# Mutating a minibinder against xanthine-guanine phosphoribosyltransferase

The target is bacterial xanthine-guanine phosphoribosyltransferase.

Target sequence: MSDTDFSTHERFFVSWEELHRDTRKLAKRLLPAEQWQGAIAITRGGLIPAAIIARELNIRLIDTICIKTYDYQERGDSKIIKQCDTDGTRMLLIDDLVDTGKTARAVKSIVPNARFVTVYAKPEGRREVDDFIKEVPQDTWINFPWDMELNYSSPLVDRED

Starting binder sequence: DYDYEEDEYERDFLEALSDLIEMIYDKLLNNDNLSDEEYAAYYDEYMALLLAQYYYYMEYYYQ

Co-folded model of the target and the binder:
């Protein structure tokens, strides 16, 4: 008998310190720094990892790709809200996690020559990423430090603001 | 450097976060050619980074 998916899944809480440490390990694997001319963060999850990696590698050209995945629909519905003017050559493409790979496939069509890296990866999306630091089980709920308090106990749609 | 001291680590991270916040804010102020959707995306990125900065400071003080 199945309960709700989230009530039976493992949770992986990521502290700020752990995130920074793992992301710094990832940055070290991207040396030498001179091979990169820029970095592209997939928003919003990729913003913080991109800041860390860019600082470690002294990358000054940073842009973002904003893609919206509709939670109310099947996996195939993603919309690119903002993109950048590059094919990705000598660029890092950075996200916090690759889950199913849906976002990765959409963004890679825009920047096909970028090297795609994430801090964490799940098995279903692992083949879509070029490198990552830690693999977690597919049914793990990851609580990133920038997301936890906003969605942990009270969904925004139920708030009375 | 292949290892950071813990104290330098926190300061360096805060500076990296601040640099990105400033970059995004500059795009909001100085790019008159953004579509409404692009502007909204940058604004959302900016606000998300400010909130992350706030949460980082709150955790720092509670440790």
């Amino acid at each position: 008998m199945s309960d709700t998916d989230f009530s039976t899944h493992e949770r992986f809480f990521v502290s700020w310190e752990e995130l920074h440490r793992d992301t710094r390990k990832l940055a070290k694997r991207l040396l030498p720094a001179e091979q990169w001319q820029g970095a592209i963060a997939i928003t919003r999850g990729g913003l913080i990892p991109a800041a860390i990696i860019a600082r470690e590698l002294n990358i000054r050209l940073i842009d973002t790709i904003c893609i919206k995945t509709y939670d109310y629909q099947e996996r195939g519905d993603s919309k690119i809200i903002k993109q950048c003017d590059t094919d990705g050559t000598r660029m890092l493409l950075i996200d916090d996690l690759v889950d199913t790979g849906k976002t990765a496939r959409a963004v890679k069509s825009i920047v096909p020559n970028a090297r795609f890296v994430t801090v964490y990866a799940k098995p279903e999306g692992r083949r879509e990423v070029d490198d990552f630091i830690k693999e977690v089980p597919q049914d793990t709920w990851i609580n990133f430090p920038w997301d936890m308090e906003l969605n942990y106990s009270s969904p925004l749609v139920d708030r009375e603001d | 450097d292949y290892d950071y001291e813990e104290d330098e680590y926190e300061r360096d991270f805060l500076e990296a976060l601040s640099d990105l916040i400033e970059m995004i804010y500059d795009k909001l102020l100085n790019n008159d050619n953004l579509s409404d959707e692009e502007y909204a995306a940058y604004y959302d990125e900016y606000m998300a980074l400010l909130l992350a900065q706030y949460y980082y400071y709150m955790e720092y003080y509670y440790q």

Every structure and every effect on binding described here comes from computation, not experiment.

## Round 1: p.Tyr55Arg

Binder Tyr55, in the second helix, only grazes target Trp16. The p.Tyr55Arg variant's predicted binding outperforms the starting design, making it the current lead. Arginine packs against target Met148 and hydrogen-bonds to the backbone of target Pro145. Reaching this loop may help in the present design.

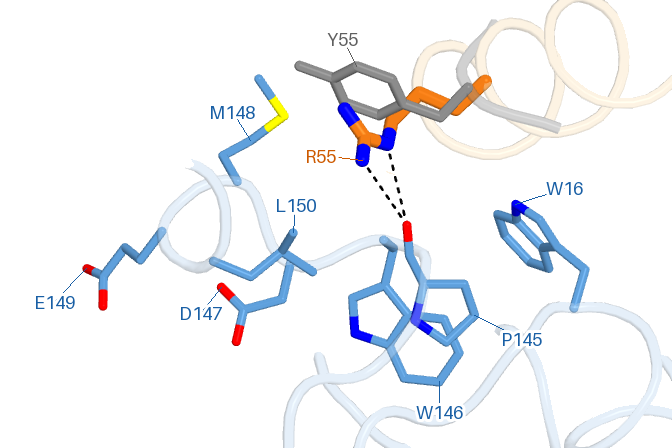
Binder p.Tyr55Arg near target Trp16, Pro145 and Met148, with the old side chain gray, the new one orange and target residues blue. These views use one predicted model apiece and draw its polar contacts as dashes; the discussion ignores those that don't recur across predictions.

## Round 2: p.Asp44Tyr

Binder Asp44, in the second helix, forms a salt bridge with target Arg44. Set against the current lead, p.Asp44Tyr is inferior in modelled binding and is dropped. Tyrosine finds no stable contact, so the charge pair is apparently lost with nothing in return.

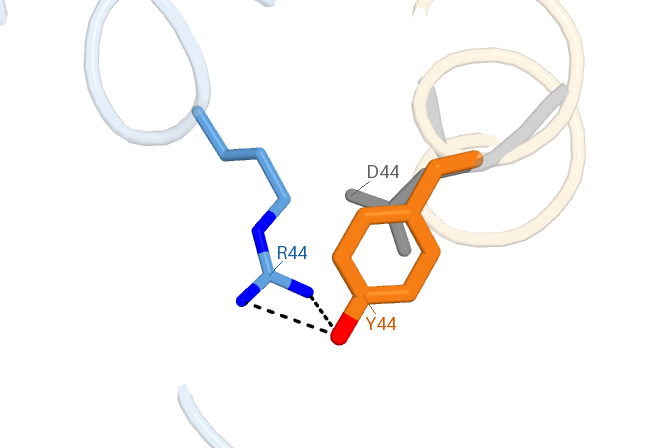
Binder p.Asp44Tyr beside target Arg44.

## Round 3: p.Asp12Trp

Binder Asp12, in the first helix, lightly touches target Arg55. For p.Asp12Trp, the computed binding result is parity with the current lead, which stays. Tryptophan packs against target Ile52, Arg55 and Glu56, but binder Glu59 loses its hydrogen bond to target Trp16. The changes may offset each other.

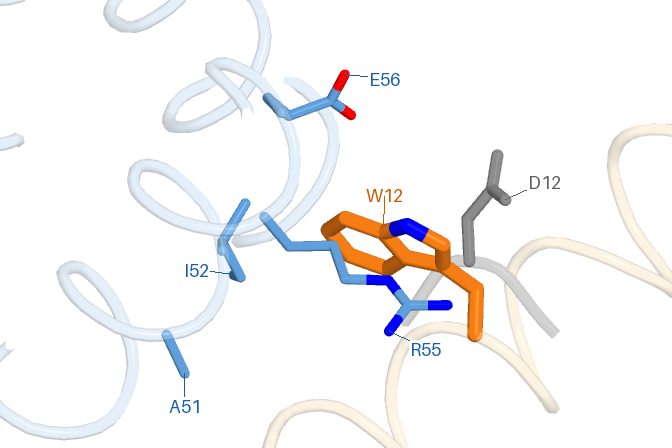
Binder p.Asp12Trp with target Ile52, Arg55 and Glu56.

## Round 4: p.Glu37Gln

Binder Glu37, in the second helix, pairs with target Lys79 and packs against target Ile81. With p.Glu37Gln built in, the target is predicted to find the binder a tighter partner, and the mutation is kept. Glutamine only brushes those two residues, so the contacts do not explain the gain.

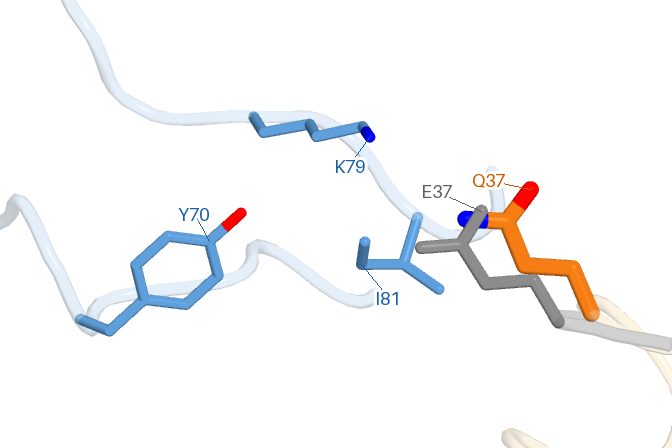
Binder p.Glu37Gln near target Lys79 and Ile81.

## Round 5: p.Arg55Asp

Binder Arg55 engages the target loop at Pro145 and Met148. In the model, p.Arg55Asp seems to bind far less strongly than the current lead, and it is discarded. Aspartate hardly reaches target Trp16 or Pro145, and binder Glu59 loses its bond to target Trp16. A short, negative side chain probably suits this loop poorly, since target Asp147 and Glu149 are also acidic.

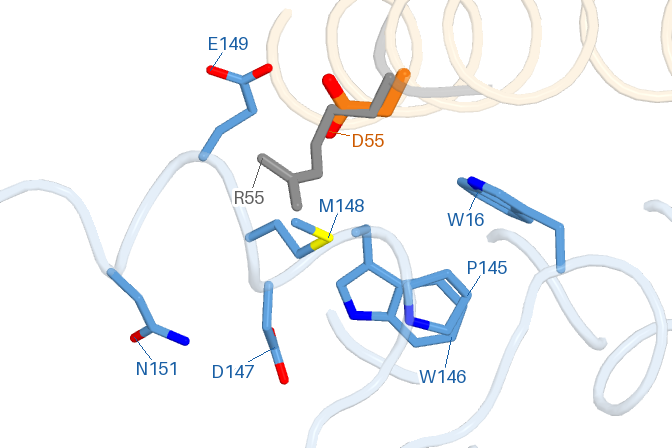
Binder p.Arg55Asp near target Trp16, Pro145, Asp147, Met148 and Glu149.

## Round 6: p.Leu17Gln

Binder Leu17, in the first helix, rests against target Ile48. With p.Leu17Gln, predicted binding suffers badly, and leucine stays. Glutamine still packs against target Ile48, and binder Leu49 and Arg55 even add contacts. The likely cost lies in placing a polar amide in hydrophobic surroundings.

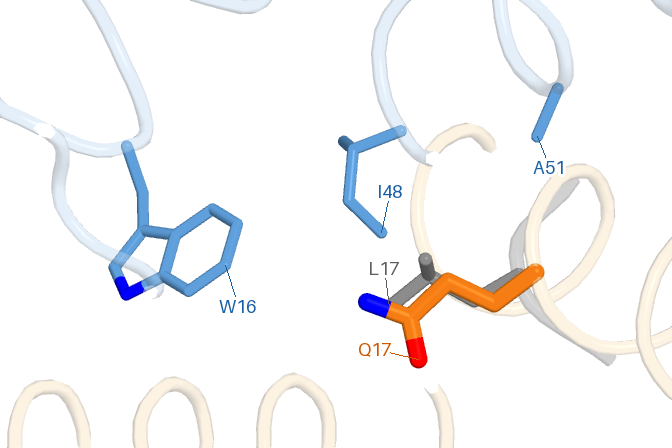
Binder p.Leu17Gln with target Trp16, Ile48 and Ala51.

## Round 7: p.Met23Val

Binder Met23, in the first helix, packs against Ile62 on a target strand. The p.Met23Val variant's computed binding outperforms the current lead, so valine is carried forward. It keeps that contact, although binder Tyr9 and Leu51 lose packing elsewhere. The contacts give no clear reason, but a compact side chain may have less flexibility to lose on binding.

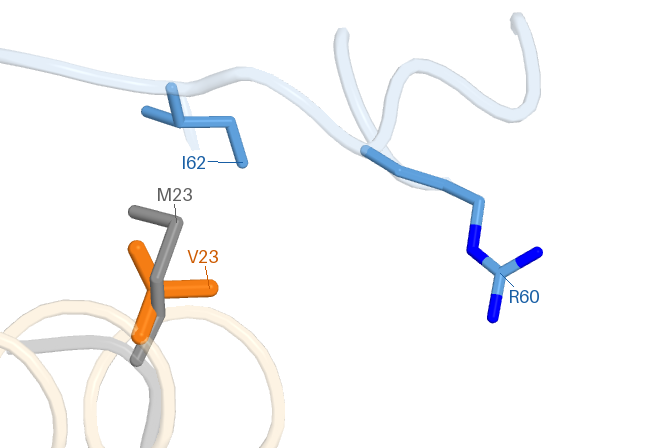
Binder p.Met23Val near target Arg60 and Ile62.

## Round 8: p.Tyr4Leu, p.Asp12Ser and p.Glu15Asn

Binder Tyr4, in the opening loop, packs against target Arg24, while binder Asp12 and Glu15 form salt bridges with target Arg55. Set against the current lead, the triple variant is indistinguishable in predicted binding and is not adopted. Binder Leu4 and Ser12 make only glancing contact, and Asn15 packs against target Arg55 without a charge. The two salt bridges appear dispensable in this combination.

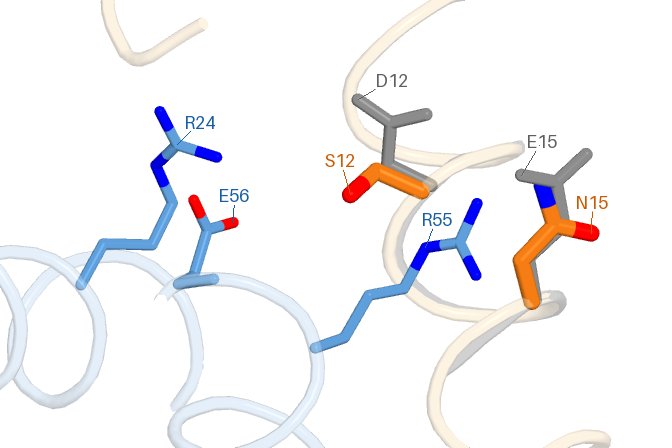
Binder p.Asp12Ser and p.Glu15Asn, with target Arg24, Arg55 and Glu56.

## Round 9: p.Ala16Leu

Binder Ala16, in the first helix, sits against target Ala51 and Arg55. For p.Ala16Leu, the modelled binding result is a large loss relative to the current lead, so alanine remains. The variant cannot be placed on the target with confidence, leaving its contacts unknown. Plausibly, the helices lie too close here to admit leucine.

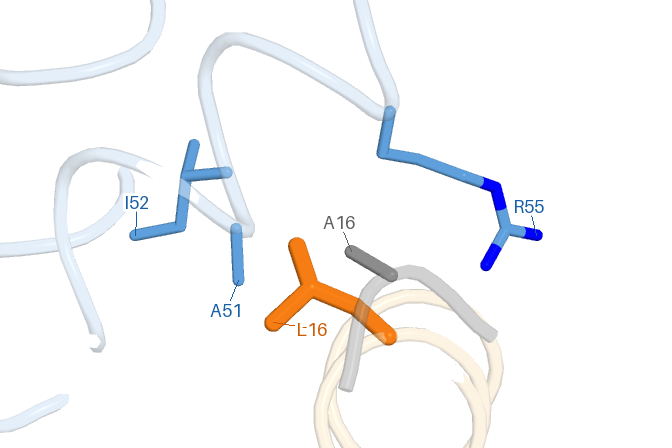
Binder p.Ala16Leu with target Ala51, Ile52 and Arg55.

## Round 10: p.Tyr9Trp, p.Glu38Asp and p.Ala48Phe

Binder Tyr9 skims target His20, binder Glu38 packs against target Lys82, and binder Ala48 makes faint contact with target Arg44 and Leu47. With all three mutations, the target is expected to find the binder a tighter partner, and this becomes the current lead.

Binder Trp9 covers target Trp16, Glu17 and His20, while binder Phe48 packs against target Arg44, Leu47 and Trp146. Binder Asp38 stays on target Lys82, and binder Gln37 gains a hydrogen bond to the backbone of target Ile81. Broader aromatic packing may contribute, but no single mutation can take the credit.

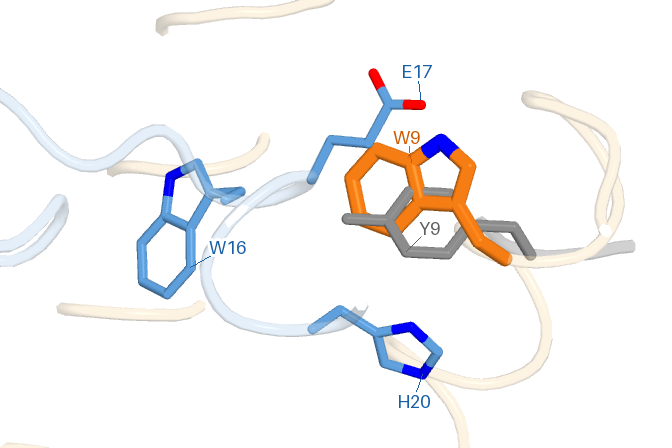
Binder p.Tyr9Trp with target Trp16, Glu17 and His20.

## Round 11: p.Tyr2Asp

Binder Tyr2, in the opening loop, has no lasting target contact. The p.Tyr2Asp variant seems, by computation, to bind about as strongly as the current lead, which is retained. Aspartate forms a salt bridge with target Arg21, but a charge pair on a possibly mobile tail may be worth little.

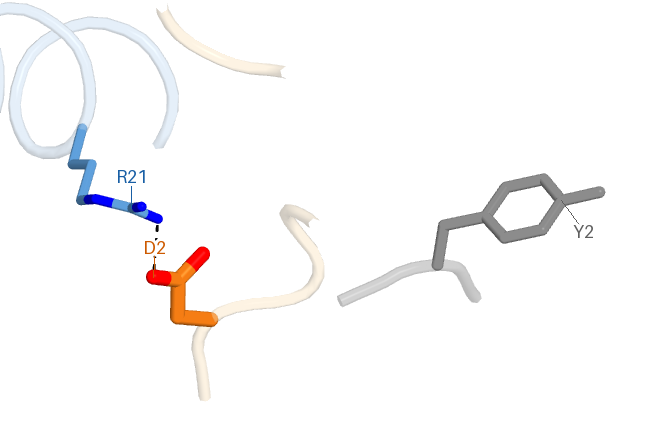
Binder p.Tyr2Asp near target Arg21, with the old binder superimposed on the new pose.

## Round 12: p.Glu15Asp

Binder Glu15 packs against target Arg55 and pairs with its charge. With p.Glu15Asp, predicted binding is essentially unaffected, and glutamate stays. Aspartate preserves both interactions, suggesting that the length of the acid matters little here.

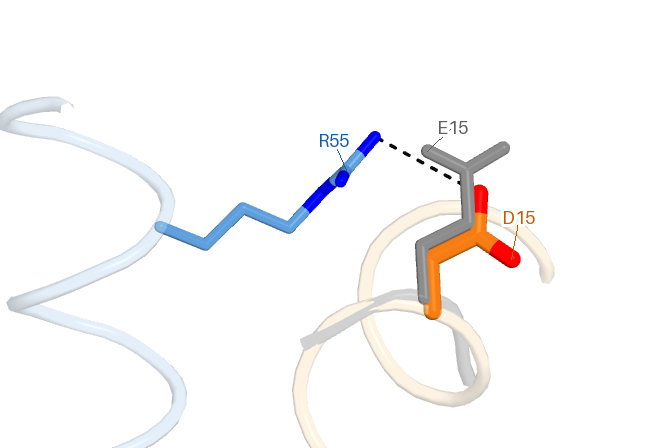
Binder p.Glu15Asp beside target Arg55.

## Round 13: p.Trp9Tyr, p.Glu15Ile and p.Tyr42Asp

Binder Trp9 lies on target Trp16, Glu17 and His20, and binder Glu15 pairs with target Arg55. Binder Tyr42, in the second helix, hydrogen-bonds to target Asp63 and Lys82. The triple variant's modelled binding underperforms the current lead, and it is set aside.

Binder Tyr9 hydrogen-bonds to the backbone of target Trp16 and Glu17, binder Ile15 keeps only packing, and binder Asp42 forms a salt bridge with target Lys82. Losing Tyr42 is a plausible cause, since the acid at binder position 15 seemed dispensable in round 8, but the mutations are not tested separately.

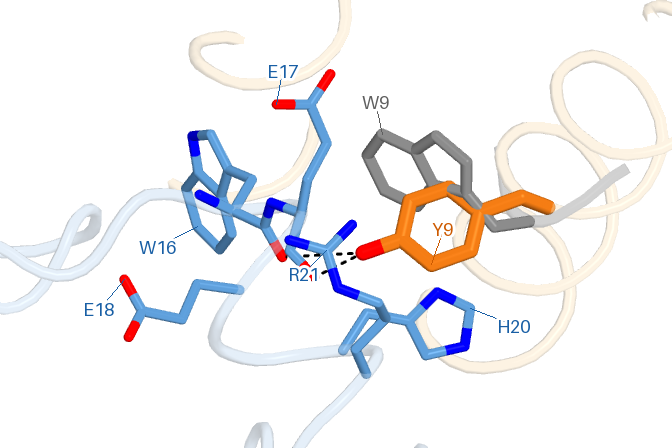
Binder p.Trp9Tyr with target Trp16, Glu17 and His20.

## Round 14: p.Glu6Arg

Binder Glu6, early in the first helix, lies near the like charge of target Glu17. Set against the current lead, p.Glu6Arg is indistinguishable in computed binding and is not kept. Arginine makes no steady contact, so reversing the charge creates no salt bridge, and the original repulsion is probably weak.

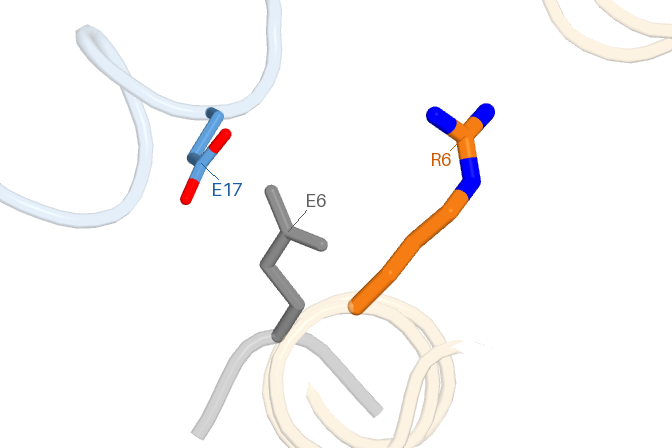
Binder p.Glu6Arg near target Glu17.

## Round 15: p.Ala52Met

Binder Ala52, in the second helix, just reaches target Trp16 and Ile48. For p.Ala52Met, the predicted binding result is parity, leaving the current lead in place. Methionine packs against both and against target Trp146. There appears to be room for it, though filling the space brings no evident benefit.

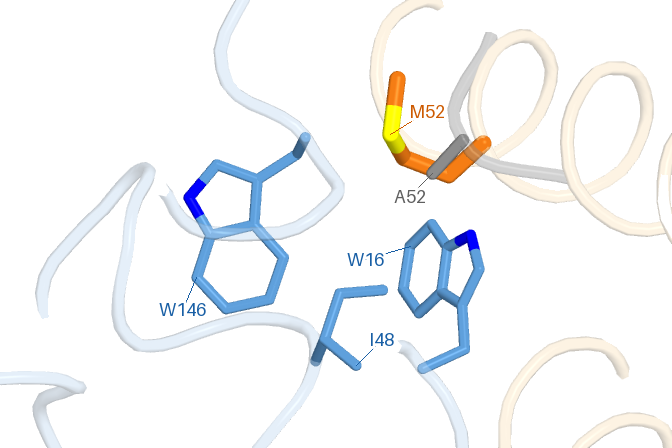
Binder p.Ala52Met with target Trp16, Ile48 and Trp146.

## Round 16: p.Glu6Pro

Binder Glu6 still sits near target Glu17. With p.Glu6Pro, the target is expected to find the binder an unchanged partner, so glutamate remains. Proline makes no stable contact and is probably tolerated because the helix is just beginning.

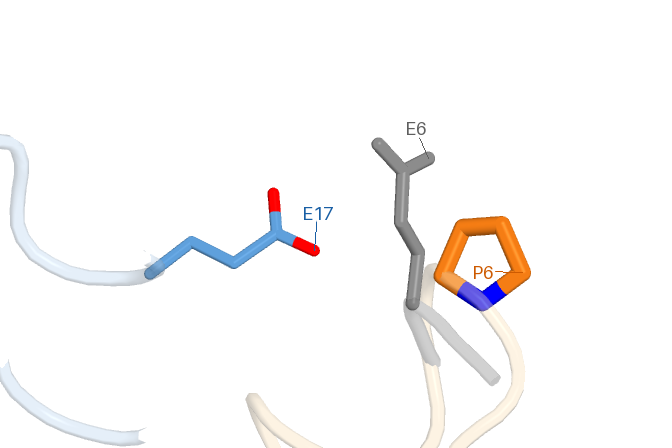
Binder p.Glu6Pro near target Glu17.

## Round 17: p.Gln37Glu, p.Phe48Glu and p.Tyr56Phe

Binder Gln37 hydrogen-bonds to the backbone of target Ile81. Binder Phe48 packs against target Arg44, Leu47 and Trp146, and binder Tyr56 against target Trp16. In the model, the triple variant seems to bind about as strongly as the current lead, and it is not adopted.

Binder Glu37 loses the hydrogen bond, while binder Phe56 preserves its packing. Binder Glu48 still touches target Leu47 and forms a salt bridge with target Arg44, which may compensate for losing the ring.

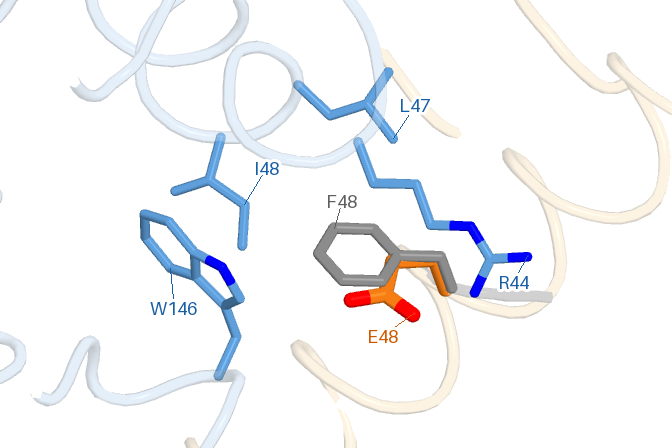
Binder p.Phe48Glu with target Arg44, Leu47 and Trp146.

## Round 18: p.Arg55Tyr

Binder Arg55 now hydrogen-bonds to the backbone of target Trp146 and packs against target Met148. With p.Arg55Tyr, predicted binding is essentially unaffected, and arginine stays. Tyrosine only grazes target Trp16 and Leu150. The advantage seen in round 1 apparently depends on the rest of the binder.

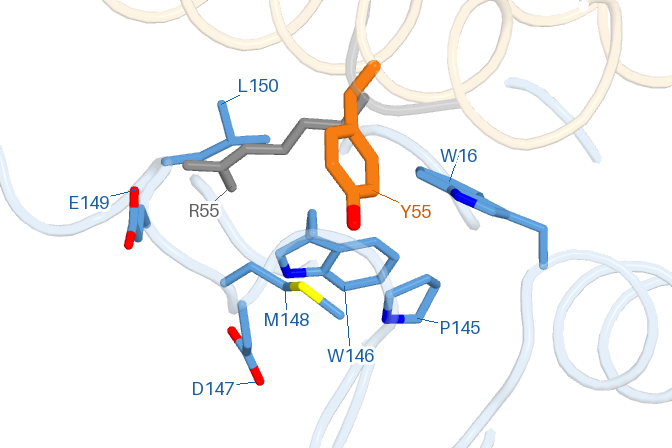
Binder p.Arg55Tyr near target Trp16, Trp146, Met148 and Leu150.

## Round 19: p.Trp9Val

Binder Trp9 spans target Trp16, Glu17 and His20. The p.Trp9Val variant's computed binding parallels the current lead, which stands. Valine makes only slight contact with target His20 and Arg24, while binder Asp19 regains a salt bridge with target Arg55. The large ring therefore seems unnecessary for holding the gain from round 10.

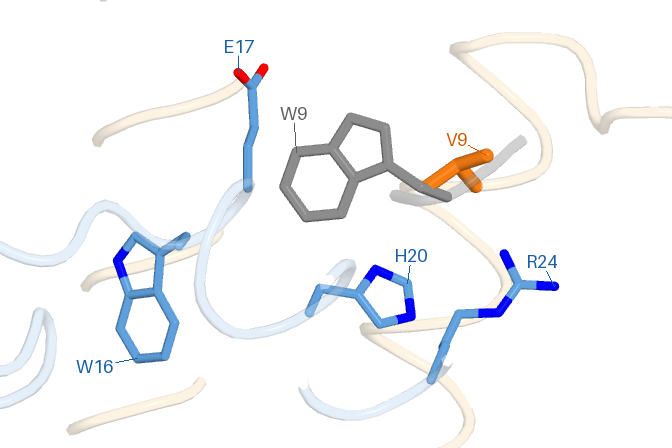
Binder p.Trp9Val near target Trp16, Glu17, His20 and Arg24.

## The final design

The best design comes from round 10 and carries p.Tyr9Trp, p.Met23Val, p.Glu37Gln, p.Glu38Asp, p.Ala48Phe and p.Tyr55Arg. Its interface is modelled with confidence, and it is predicted to bind far better than the starting design.

Final binder sequence: DYDYEEDEWERDFLEALSDLIEVIYDKLLNNDNLSDQDYAAYYDEYMFLLLAQYRYYMEYYYQ

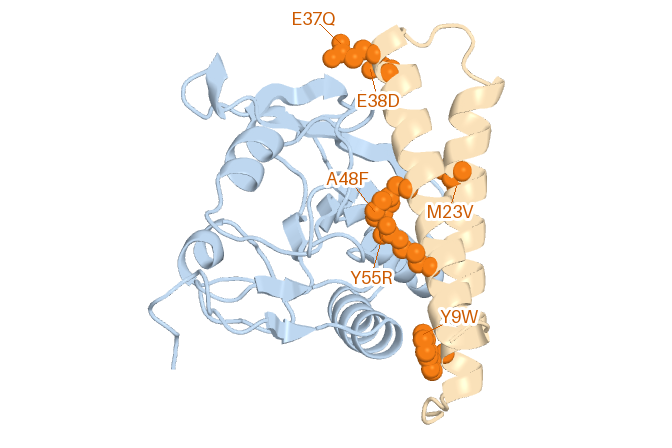
The whole final complex, with the target pale blue, the binder pale orange and side chains that differ from the start as orange spheres.

## What this target wants

The predictions favor a closely fitted hydrophobic center. Binder Ala16 should stay small against target Ala51, binder Leu17 nonpolar against target Ile48, and binder Val23 compact against target Ile62. Binder Phe13, Leu20, Glu45 and Leu49 also pack onto the target surface around Leu47 and Ile48, though none is tested by mutation.

Around this center, the predictions favor an acid at binder position 44, facing target Arg44, and more tentatively Tyr42, facing target Asp63 and Lys82. Binder Gln37 and Arg55 help when introduced, although later reversions, the former within a combination, cost nothing evident. Binder position 48 accepts phenylalanine or, in one combination, glutamate. Binder positions 2, 6, 9, 12, 15 and 52 tolerate substitution, and extra contacts alone do not guarantee a gain.

Above all, the predictions argue against bulk at binder position 16, a polar residue at 17 and aspartate at 55.